Q: The target is the bacteriophage SP-beta YorD domain-containing protein from Bacillus cereus, possibly one domain of it, with this sequence: MRIYILVRDDIVVAYSEDIYLDGSIEMYIEEIPNDLIDGYYKLINGEIVIDEILKEEILNSQKPPVLDEPKPNEVDVLKQQNAFLTKQVAELNLSNKVLAQQQASLLKILAEKGIL
The starting binder is an antibody heavy and light variable pair, numbered sequentially along each chain: VH: EVQLQQSGPELVQPGASVKISCKTSGYTFTKYSIHWVKQSHGKSLEWIGGIYLVDDKISYKQSFKDKATLTVDKSSSTAYMELNSLTSEDSAVYYCATGQFDYWGQGTLVTVSA VL: DILLTQSPAILSVSPGERVSFSCRASQSVGNFVHWFQQRINGSPRLLIEYVRYLVSGIPSRFSGSGSGTDFTLTINSVESEDIADYYCQQQYGYKPTFGSGTKLEIK

Here is the predicted structure of the unmutated complex.
Amino acid sequence: MRIYILVRDDIVVAYSEDIYLDGSIEMYIEEIPNDLIDGYYKLINGEIVIDEILKEEILNSQKPPVLDEPKPNEVDVLKQQNAFLTKQVAELNLSNKVLAQQQASLLKILAEKGIL
Amino acid sequence: EVQLQQSGPELVQPGASVKISCKTSGYTFTKYSIHWVKQSHGKSLEWIGGIYLVDDKISYKQSFKDKATLTVDKSSSTAYMELNSLTSEDSAVYYCATGQFDYWGQGTLVTVSA
Amino acid sequence: DILLTQSPAILSVSPGERVSFSCRASQSVGNFVHWFQQRINGSPRLLIEYVRYLVSGIPSRFSGSGSGTDFTLTINSVESEDIADYYCQQQYGYKPTFGSGTKLEIK
């Protein structure tokens, strides 16, 4: 089926089946994905492909607000998940500090030996 | 660089006509639509009409069908809007814009004297 | 014609505040909604296209969201240069229409 695809930086941002979109690219596809304009489809070499890394980034950033009242259990689960993620961030920060200290120590040794 | 350069301000009498030009450069004129927008002093933007050059279609807001006539000259990449039978209600700034509305002309002030 | 209703007509905020502009369409327009800034004595400037895509050169403090008939432009930390009128637009089909506009004032 014919489709008009509009891209920005190779990312599909809009499409039309019937009306030409200014600056769009005409192409033929078998089926239009229902998530085509969700921000992670790209037009590469005349083909529509999913950027899986970008898809994961967008879906993780688009966690919806709670639209219905959460059950009491759901609030407790979210608090536990938040605490777990906070702990993981703290552990990554500590690891980064340790790596920075090791790099500084290595540079100092190299400078003392006249290599730097 | 995309540019839309409009003709200068017009001071006209009631009942006259005016033809505003919009000379484009820096893009493929025939690949995009061209649109006209009215803005009266202190008021919002009002779409007048557009020429969809790929589709060979001209579209107007219903209230402007008898007021405005849109044309193009493809050889000079220039769009035109003619306003007829001018009244004080036609006094406004008129803009041209590309079909993605990402580039606009500087505006043309039309003043219809009493 | 598709009517776009913007509310409120005037927003008055302090520098650094988060502000949101509302646009409601009289019928569904898909993702064919765009936002424009117009400073005093200037031509309109495209900020956001297709609901949420920030135009190249526009500051990242601007964002857009919405679906169906309800659309929002947001400035997450208003600056003095953001004093302007803001318009939404729908461009579904061959008859674009603009919203009534919202004026942003900085206290």
């Amino acid at each position: 089926m014919r489709i008009y695809i509009l891209v920005r930086d190779d990312i599909v941002v809009a499409y039309s089946e019937d009306i030409y979109l200014d600056g769009s690219i005409e192409m033929y596809i078998e089926e239009i994905p229902n998530d085509l304009i969700d921000g992670y489809y790209k037009l590469i070499n005349g083909e529509i492909v999913i950027d899986e890394i970008l898809k994961e980034e967008i879906l993780n950033s688009q966690k919806p607000p709670v639209l219905d009242e959460p059950k009491p259990n759901e609030v407790d689960v979210l608090k536990q998940q938040n605490a777990f993620l906070t702990k993981q961030v703290a552990e990554l920060n500590l690891s980064n500090k340790v790596l920075a200290q090791q790099q500084a120590s290595l540079l100092k040794i190299l400078a003392e030996k006249g290599i730097l | 660089e995309v540019q839309l350069q409009q003709s200068g301000p017009e001071l006209v009498q009631p009942g006259a006509s005016v033809k505003i030009s919009c000379k484009t450069s820096g893009y493929t004129f025939t690949k995009y639509s061209i649109h006209w927008v009215k803005q009266s002093h202190g008021k919002s933007l009002e779409w007048i009409g557009g020429i969809y050059l790929v589709d060979d279609k001209i579209s107007y807001k219903q209230s402007f069908k008898d007021k405005a006539t849109l044309t193009v000259d493809k050889s000079s990449s220039t769009a035109y809007m003619e306003l007829n039978s001018l009244t004080s209600e036609d006094s406004a700034v008129y803009y041209c814009a590309t079909g993605q509305f990402d580039y606009w002309g500087q505006g043309t002030l039309v003043t219809v004297s009493a | 014609d598709i009517l776009l209703t913007q509310s409120p007509a005037i927003l008055s905020v302090s520098p650094g505040e988060r502000v949101s502009f509302s646009c409601r369409a009289s019928q569904s327009v898909g993702n064919f909604v765009h936002w424009f800034q117009q400073r005093i004595n200037g031509s309109p400037r495209l900020l956001i296209e297709y609901v949420r895509y920030l135009v190249s050169g526009i500051p990242s403090r601007f964002s857009g969201s919405g679906s169906g008939t309800d659309f929002t432009l947001t400035i997450n930390s208003v600056e003095s240069e953001d004093i302007a009128d803001y318009y939404c637009q729908q461009q579904y089909g061959y008859k674009p229409t603009f919203g009534s506009g919202t004026k942003l004032e900085i206290k």
Structures and binding changes alike come from a computer model judging predicted interfaces; nothing here is measured. First variant: would heavy Val54Tyr in CDR-H2 together with light Tyr94Met in CDR-L3 hurt how this binder sticks to the target?

A: Yes, the pair is predicted to hurt, and by a large margin, so the starting design stays as the reference. There, heavy Val54 rests against the target's Tyr20, and light Tyr94 lies against the target's Ile19. With both replaced, the model finds no binding arrangement it trusts, so the new contacts are unknown. One possible reason is that tyrosine is too bulky for the space valine fills, but the loss of the light-chain aromatic could matter as much. The two effects can't be separated here.

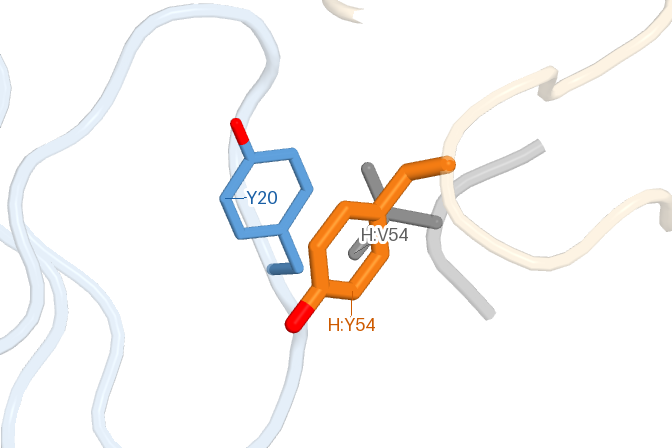
Heavy Val54Tyr beside the target's Tyr20, with the old side chain in gray, the new one in orange and the target in blue. Dashes in these pictures mark polar contacts in a single prediction; the text counts only contacts that most of the models share.

Q: A basic question: what does light Arg52Tyr, in CDR-L2, do to affinity for the target?

A: Reduces it, by a large predicted margin, and the reference is unchanged. In the reference, the side chain of light Arg52 hydrogen-bonds to the target's backbone at Ile37 and Asp38, in a loop. The tyrosine variant gives no dependable pose, so what replaces those bonds can't be read. This is a single substitution, so the predicted loss belongs to it. Tyrosine is polar at its tip but carries no positive charge, which probably matters beside an acidic residue such as the target's Asp38.

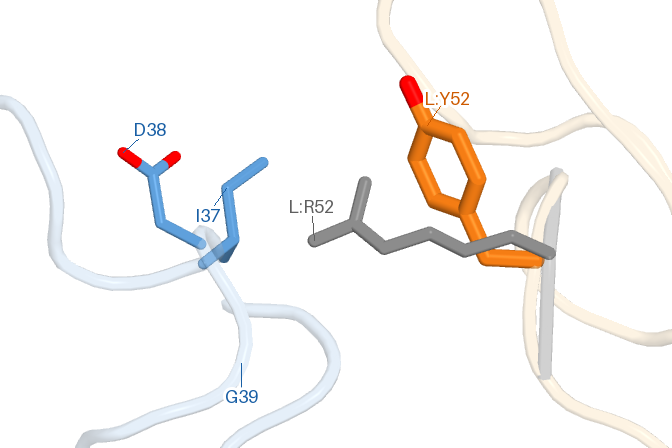
Light Arg52Tyr, laid onto the earlier design's pose, near the target's Ile37, Asp38 and Gly39.

Q: Had the design carried light Glu49Tyr, in the framework, and light Tyr50Trp, in CDR-L2, would it have held onto the target more firmly?

A: No, far less firmly, by prediction, and the reference stands. Light Glu49 forms a salt bridge with the target's Arg8, while its neighbor, light Tyr50, packs against the target's Leu6, Val13 and Ala14. The double variant leaves the model without a reliable pose. Tyrosine at 49 has no negative charge to pair with Arg8, which is a likely part of the problem. Tryptophan at 50 stays aromatic but is larger, and its share of the loss is unknown.

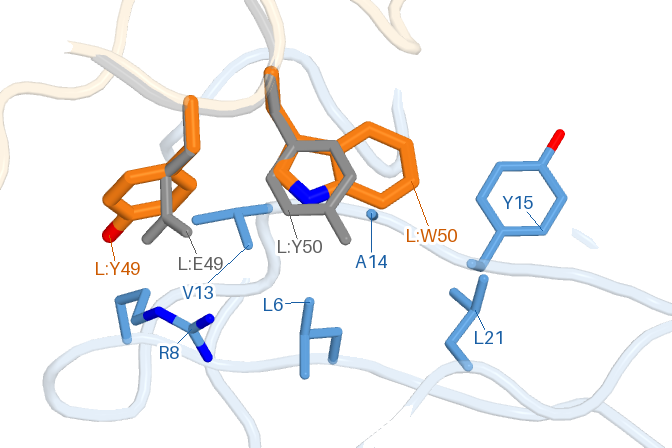
Light Glu49Tyr and Tyr50Trp, laid onto the earlier design's pose, near the target's Leu6, Arg8, Val13, Ala14, Tyr15 and Leu21.

Q: True or false: heavy Ser33Asp, in CDR-H1, with light Arg52Phe, in CDR-L2, strengthens binding to the target.

A: False; binding is predicted to get much weaker, and the reference is kept. Heavy Ser33 hydrogen-bonds to the target's Asp22 through both its backbone and its side chain. Light Arg52 bonds to the target's backbone at Ile37 and Asp38. No trustworthy pose emerges for the variant. Charge offers a plausible reason at both sites: aspartate at 33 would set one negative group near another, and phenylalanine at 52 gives up arginine's charge and its hydrogen bonds. How much each contributes stays open.

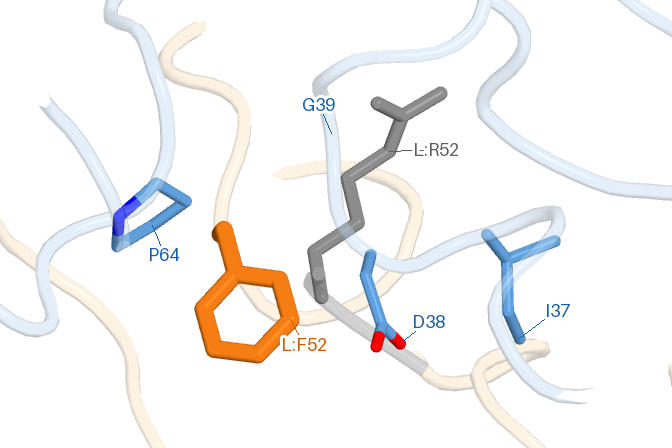
Light Arg52Phe near the target's Ile37, Asp38, Gly39 and Pro64.

Q: Summarize the binding consequence of the light Phe32Ser variant, in CDR-L1, for the target.

A: Strongly reduced binding, as modelled, with no change of reference. Light Phe32 packs against the target's Leu21, a greasy contact between two nonpolar side chains. Once serine takes its place, the model no longer settles on a confident pose. Serine is small and polar, so it probably can't fill the space or offer the same nonpolar surface.

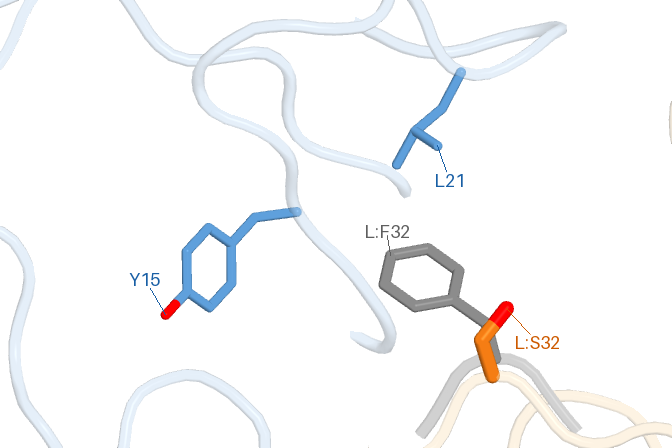
Light Phe32Ser, laid onto the earlier design's pose, near the target's Tyr15 and Leu21.

Q: Would light Pro96Leu, in CDR-L3, hurt how this binder sticks to the target?

A: No, it should help, and the predicted gain is large. The variant becomes the new reference, so light Leu96 is carried forward. The contacts don't explain why: neither the proline nor the leucine makes a steady contact with the target. Any benefit is presumably indirect, arising within the antibody itself, but the model's contacts don't show how.

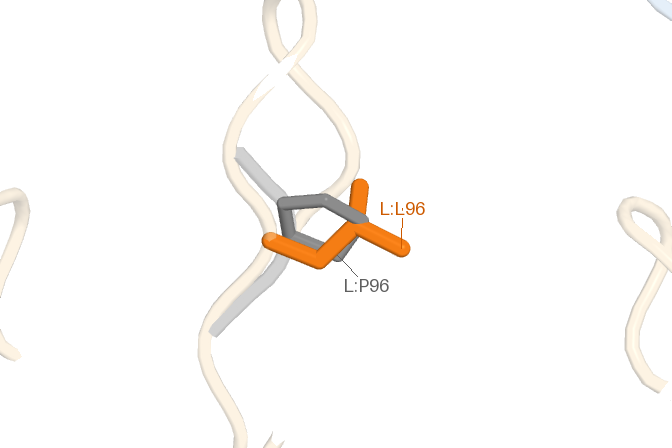
Light Pro96Leu, with the old binder laid onto the new pose; no target residue is close enough to be drawn.

Q: With light Leu96 in place, what do light Asn31Pro, in CDR-L1, and light Tyr53His, in CDR-L2, together do to affinity for the target?

A: They lower it, by a large predicted margin, so the reference holds. Light Asn31 uses its side chain to hydrogen-bond to the target's backbone at Val13 and also packs on Ile37. Proline keeps contact with Ile37 and adds Ala14, but loses the hydrogen bond, having no polar side chain to make it. Light Tyr53 sits on the target's Val13, whereas histidine leans on Arg8 instead. The whole pose shifts, and heavy Gln100 no longer packs against the target's Asp22. The blame can't be divided between the two substitutions.

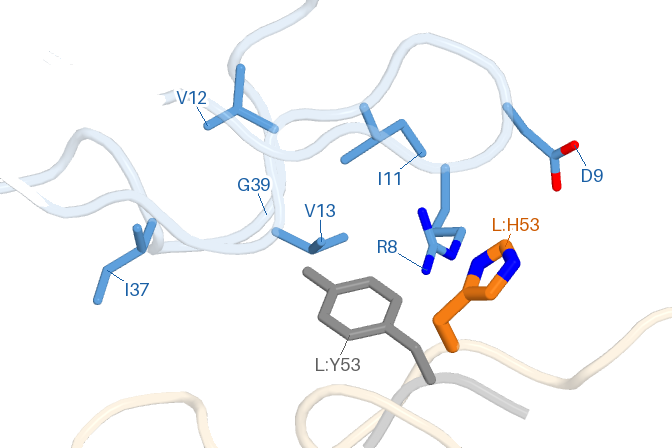
Light Tyr53His near the target's Arg8, Asp9, Ile11, Val12, Val13, Ile37 and Gly39.

Q: Had the reference taken on light Gly30Ser and light Asn31Tyr, neighbors in CDR-L1, would it have held onto the target more firmly?

A: Yes, more firmly, by a plain though not a large predicted margin. Both substitutions join light Leu96 in the new reference. Position 30 has no steady target contact before or after. At 31, asparagine's hydrogen bond to the backbone of Val13 gives way to one from tyrosine to the backbone of Tyr15, and tyrosine packs on both Ala14 and Ile37. In exchange, light Phe32 loses its packing on the target's Leu21. Tyrosine's greater size may account for the wider contact, but since the two substitutions arrive together, neither can be credited alone.

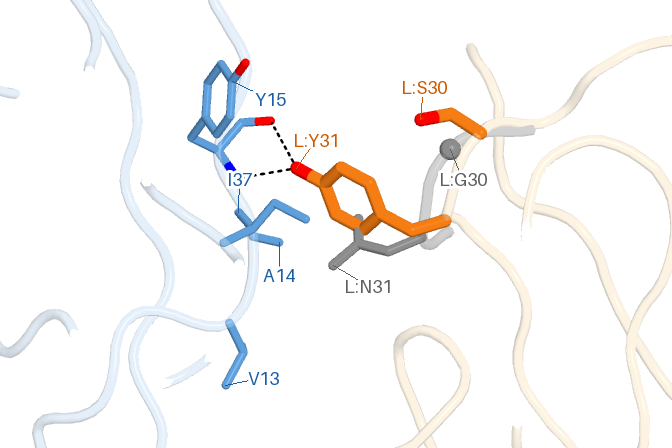
Light Gly30Ser and Asn31Tyr near the target's Val13, Ala14, Tyr15 and Ile37.

Q: True or false: heavy Tyr32Arg with heavy Ile34Met, both in CDR-H1, strengthens binding to the target.

A: False; binding is predicted to get much weaker, and the reference is retained. Heavy Tyr32 packs on the target's Asp22 and Gly23. Arginine keeps hold of Asp22 and even forms a salt bridge with it, but no longer packs on Gly23. Position 34 makes no steady target contact with either residue. Elsewhere the pose shifts: heavy Asp55 loses its hydrogen bond to the backbone of Tyr20, and light Tyr50 loses Val13, while light Tyr53 gains a bond to the backbone of Ile37. The new charge pair apparently doesn't make up for the aromatic contact and the shift, though Ile34Met may also contribute.

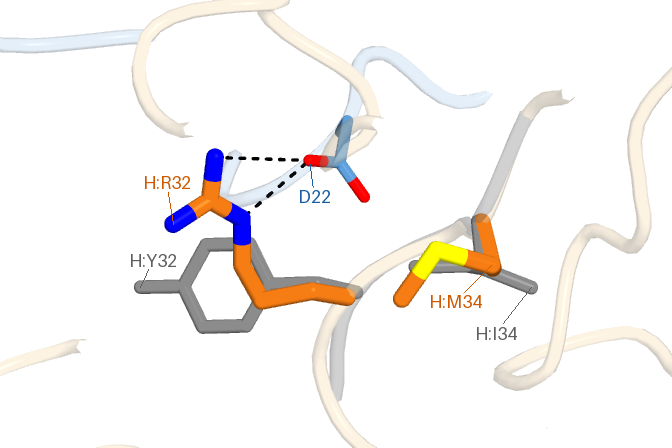
Heavy Tyr32Arg and Ile34Met near the target's Asp22, with the old binder laid onto the new pose.

Q: Summarize the binding consequence of the heavy Asp55Gln variant, in CDR-H2, for the target.

A: Reduced binding, plainly so in the model, and the reference remains. The side chain of heavy Asp55 hydrogen-bonds to the target's backbone at Tyr20. Glutamine packs against Tyr20 instead, without that bond, and the pose shifts. Glutamine is still polar, but it is longer and uncharged, so it probably can't sit in the same place in the same way.

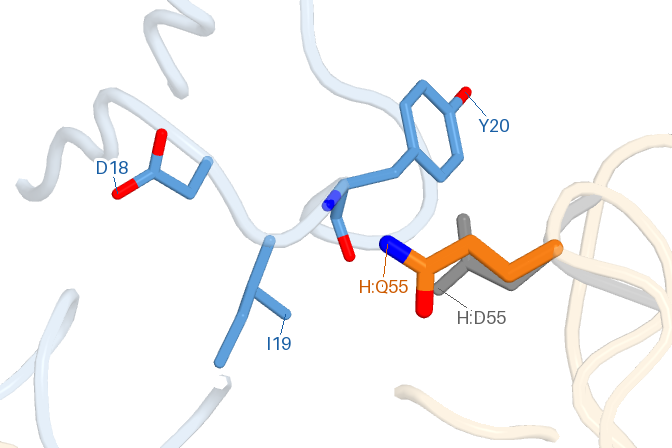
Heavy Asp55Gln near the target's Asp18, Ile19 and Tyr20, with the old binder laid onto the new pose.

Q: Would heavy Lys31Ser, in CDR-H1, hurt how this binder sticks to the target?

A: No, likely no real effect, so the reference isn't replaced. Heavy Lys31 only grazes the target's Tyr20, and serine does much the same, brushing Tyr20 and Asp22. With so little contact to lose, the long charged side chain seems to contribute little here.

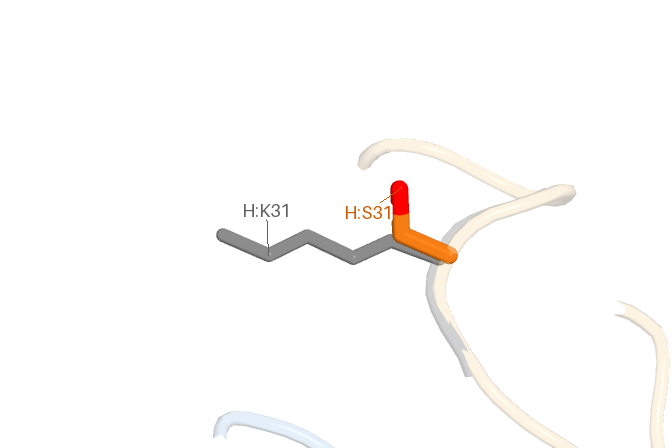
Heavy Lys31Ser, with the old binder laid onto the new pose; no target residue is close enough to be drawn.

Q: What does light Tyr31Asp, in CDR-L1, do to affinity for the target?

A: It reduces it, with a large predicted loss, and the reference keeps its tyrosine. Light Tyr31 packs on the target's Ala14 and Ile37 and hydrogen-bonds to the backbone of Tyr15. Aspartate leaves only a faint touch on Ile37. Light Phe32 regains Leu21 and light Tyr92 reaches Ile19, but on the heavy chain Val54 and Asp55 lose their contacts with Tyr20, and Gln100 stops packing on Asp22. A small, negatively charged side chain is probably a poor match for nonpolar Ala14 and Ile37.

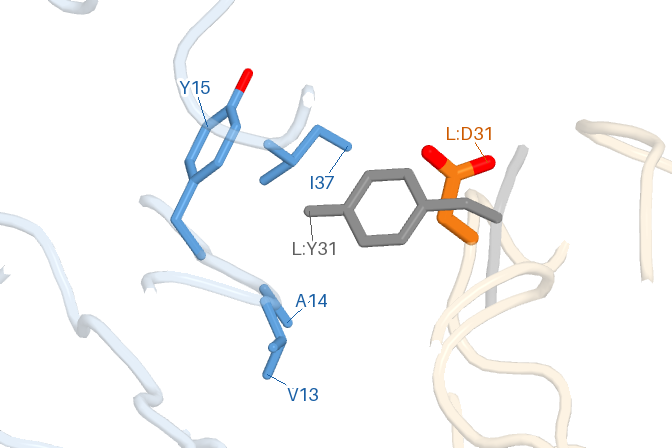
Light Tyr31Asp near the target's Val13, Ala14, Tyr15 and Ile37.

Q: Had the reference carried light Tyr31Arg, in CDR-L1, and light Arg52Tyr, in CDR-L2, would it have held on more firmly?

A: No, much less firmly, according to the model, and the reference is untouched. Arginine at 31 still packs on the target's Ile37 but loses Ala14 and the hydrogen bond to Tyr15's backbone. Tyrosine at 52 makes no steady target contact, where light Arg52 had bonded to the backbone of Ile37. The pose shifts too: light Phe32 and Tyr92 pick up Leu21 and Ile19, while heavy Asp55, heavy Gln100 and light Tyr50 each lose a contact. Moving a positive charge from 52 to 31 evidently doesn't preserve arginine's role, though the separate costs are unclear.

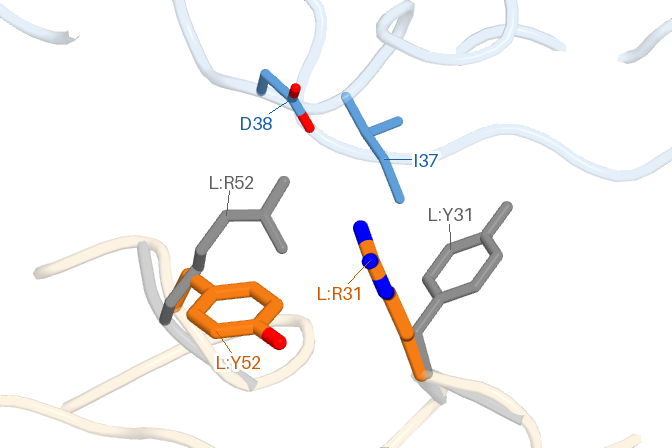
Light Tyr31Arg and Arg52Tyr near the target's Ile37 and Asp38, with the old binder laid onto the new pose.

Q: True or false: heavy Lys31Tyr, in CDR-H1, strengthens binding to the target.

A: False; binding is predicted to become much weaker, and the reference stays. Lysine's slight touch on the target's Tyr20 is replaced by a hydrogen bond from the backbone of heavy Tyr31 to the target's Gln80. That comes with a shifted pose in which heavy Gln100 loses both its hydrogen bond to Asp22's backbone and its packing there, and light Tyr50 comes off Val13. The bulk of the tyrosine ring may be what pushes the binder out of place.

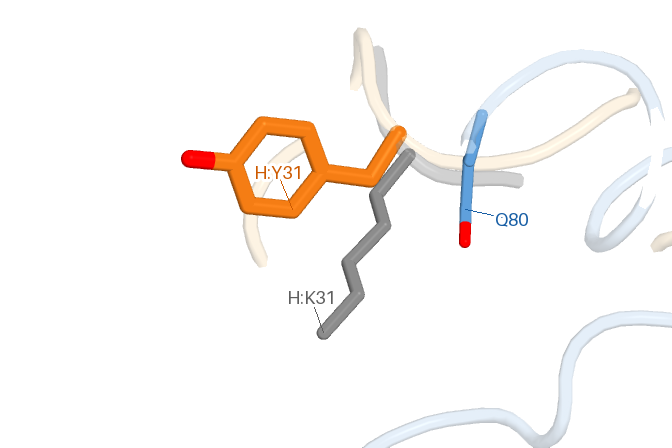
Heavy Lys31Tyr near the target's Gln80, with the old binder laid onto the new pose.

Q: Summarize the binding consequence of the light Tyr53Arg variant, in CDR-L2, for the target.

A: Reduced binding, by a plain predicted margin, with the reference kept. Light Tyr53 packs on the target's Val13. Arginine still touches Val13 but also crowds the target's Arg8, putting two positive charges close together, and that repulsion is a likely cause. The pose shifts: light Phe32 gains Ile19 and Leu21, and heavy Gln100 bonds to Arg8, but heavy Asp55 loses Tyr20, heavy Gln100 no longer packs on Asp22, and light Tyr50 loses Val13.

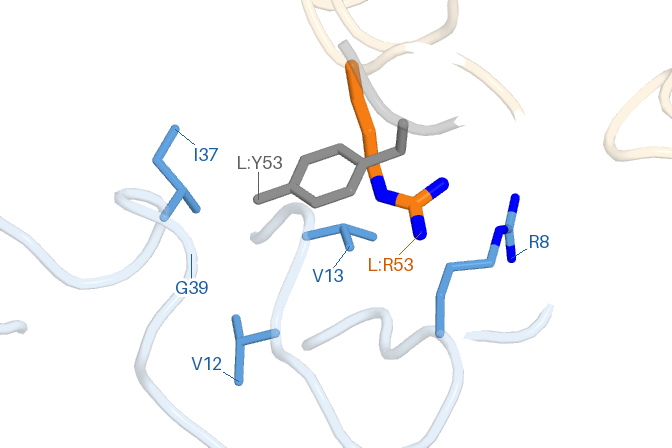
Light Tyr53Arg near the target's Arg8, Val12, Val13, Ile37 and Gly39.

Q: Would light Glu49Gln, in the framework, hurt how this binder sticks to the target?

A: Yes, it's predicted to hurt, plainly but not drastically, and the reference stays put. Glutamine swaps glutamate's salt bridge with the target's Arg8 for an uncharged hydrogen bond, which is probably a weaker hold. Arg8 also attracts heavy Gln100 and heavy Asp102, the latter through a salt bridge, and heavy Tyr52 now packs on Tyr20. Against that, heavy Val54 and Asp55 lose their contacts with Tyr20, and heavy Gln100 loses its packing on Asp22.

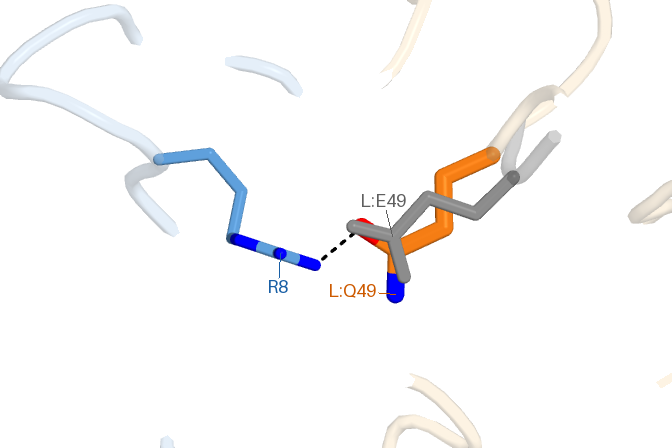
Light Glu49Gln beside the target's Arg8.

Q: What do heavy Lys31Glu, in CDR-H1, and light Tyr31Asn, in CDR-L1, together do to affinity for the target?

A: They leave it about where it was, by prediction, so the reference isn't replaced. Heavy Glu31 makes only glancing contact with the target's Tyr20 and Asp22, much as lysine did with Tyr20. Light Asn31 returns to bonding with the backbone of Val13 and packing on Ile37, and light Phe32 regains Leu21. Asparagine's polar side chain seems able to stand in for tyrosine's contacts, unless the heavy-chain substitution is masking a small cost.

Q: Had the reference carried light Tyr94Arg, in CDR-L3, would it have held onto the target more firmly?

A: No, less firmly, by a plain predicted margin, and the reference is unchanged. Light Tyr94 packs on the target's Ile19, whereas arginine merely skims Tyr20. Heavy Tyr52 gains Tyr20, heavy Gln100 gains Arg8 and light Phe32 gains Leu21, but heavy Asp55 loses its bond to Tyr20's backbone and heavy Gln100 its packing on Asp22. A charged side chain is likely a poorer partner for nonpolar Ile19 than an aromatic ring.

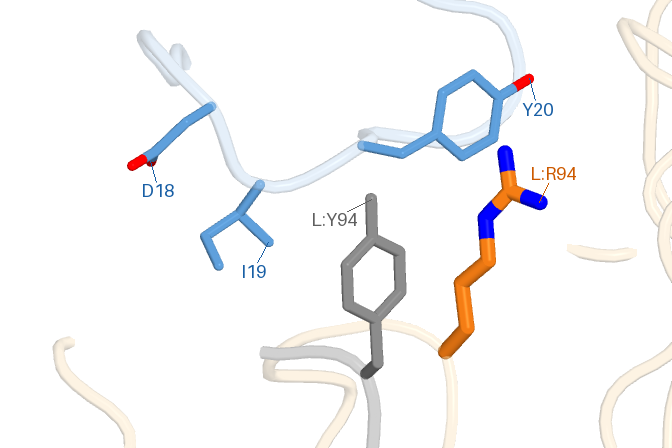
Light Tyr94Arg near the target's Asp18, Ile19 and Tyr20.

Q: Which design comes out best overall?

A: The one carrying light Pro96Leu, Gly30Ser and Asn31Tyr, with the heavy chain as it began. It is predicted to bind far better than the starting design, though the model is only moderately confident in its interface. Its sequence: VH: EVQLQQSGPELVQPGASVKISCKTSGYTFTKYSIHWVKQSHGKSLEWIGGIYLVDDKISYKQSFKDKATLTVDKSSSTAYMELNSLTSEDSAVYYCATGQFDYWGQGTLVTVSA VL: DILLTQSPAILSVSPGERVSFSCRASQSVSYFVHWFQQRINGSPRLLIEYVRYLVSGIPSRFSGSGSGTDFTLTINSVESEDIADYYCQQQYGYKLTFGSGTKLEIK

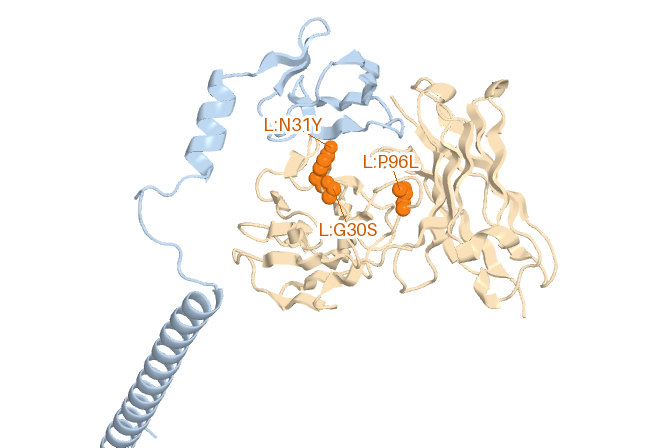
The whole final complex, with the target in pale blue, the binder in pale orange and the side chains that differ from the start as orange spheres.

Q: So what does this target want from a binder?

A: The predictions favor matching each patch of the target with its own chemistry. At the target's Arg8, they favor a negative charge at light 49: glutamine costs something even alone. At the loop around Ile37 and Asp38, light 52 should stay arginine, since tyrosine alone is heavily penalized and no variant replacing that arginine does well.

The nonpolar patches call for aromatic side chains: light Tyr94 on Ile19, light Tyr53 on Val13 and, in the starting design, light Phe32 on Leu21. That last contact comes and goes in later variants without tracking the outcome, so the case for Phe32 rests on the serine result. Light Tyr50 fits Leu6, Val13 and Ala14, though its only replacement was tested alongside another.

Around Tyr20 to Gly23, the heavy chain does best with Asp55 kept. Ser33, Tyr32 and Val54 also look worth keeping, but each was changed only in company, so the evidence is less direct. Heavy 31 tolerates serine, and apparently glutamate, but not bulky tyrosine.

At light 31, tyrosine and asparagine both look workable, while aspartate does not; proline and arginine fare badly only in combinations. Light Leu96 brings a large predicted gain without touching the target, a reminder that contacts don't tell the whole story.

What to avoid is a positive charge near Arg8, lost charge at light 49 or 52, and the assumption that a new contact pays for a shifted pose. Several weaker variants gain contacts, even salt bridges, while losing the heavy chain's hold on Tyr20 and Asp22.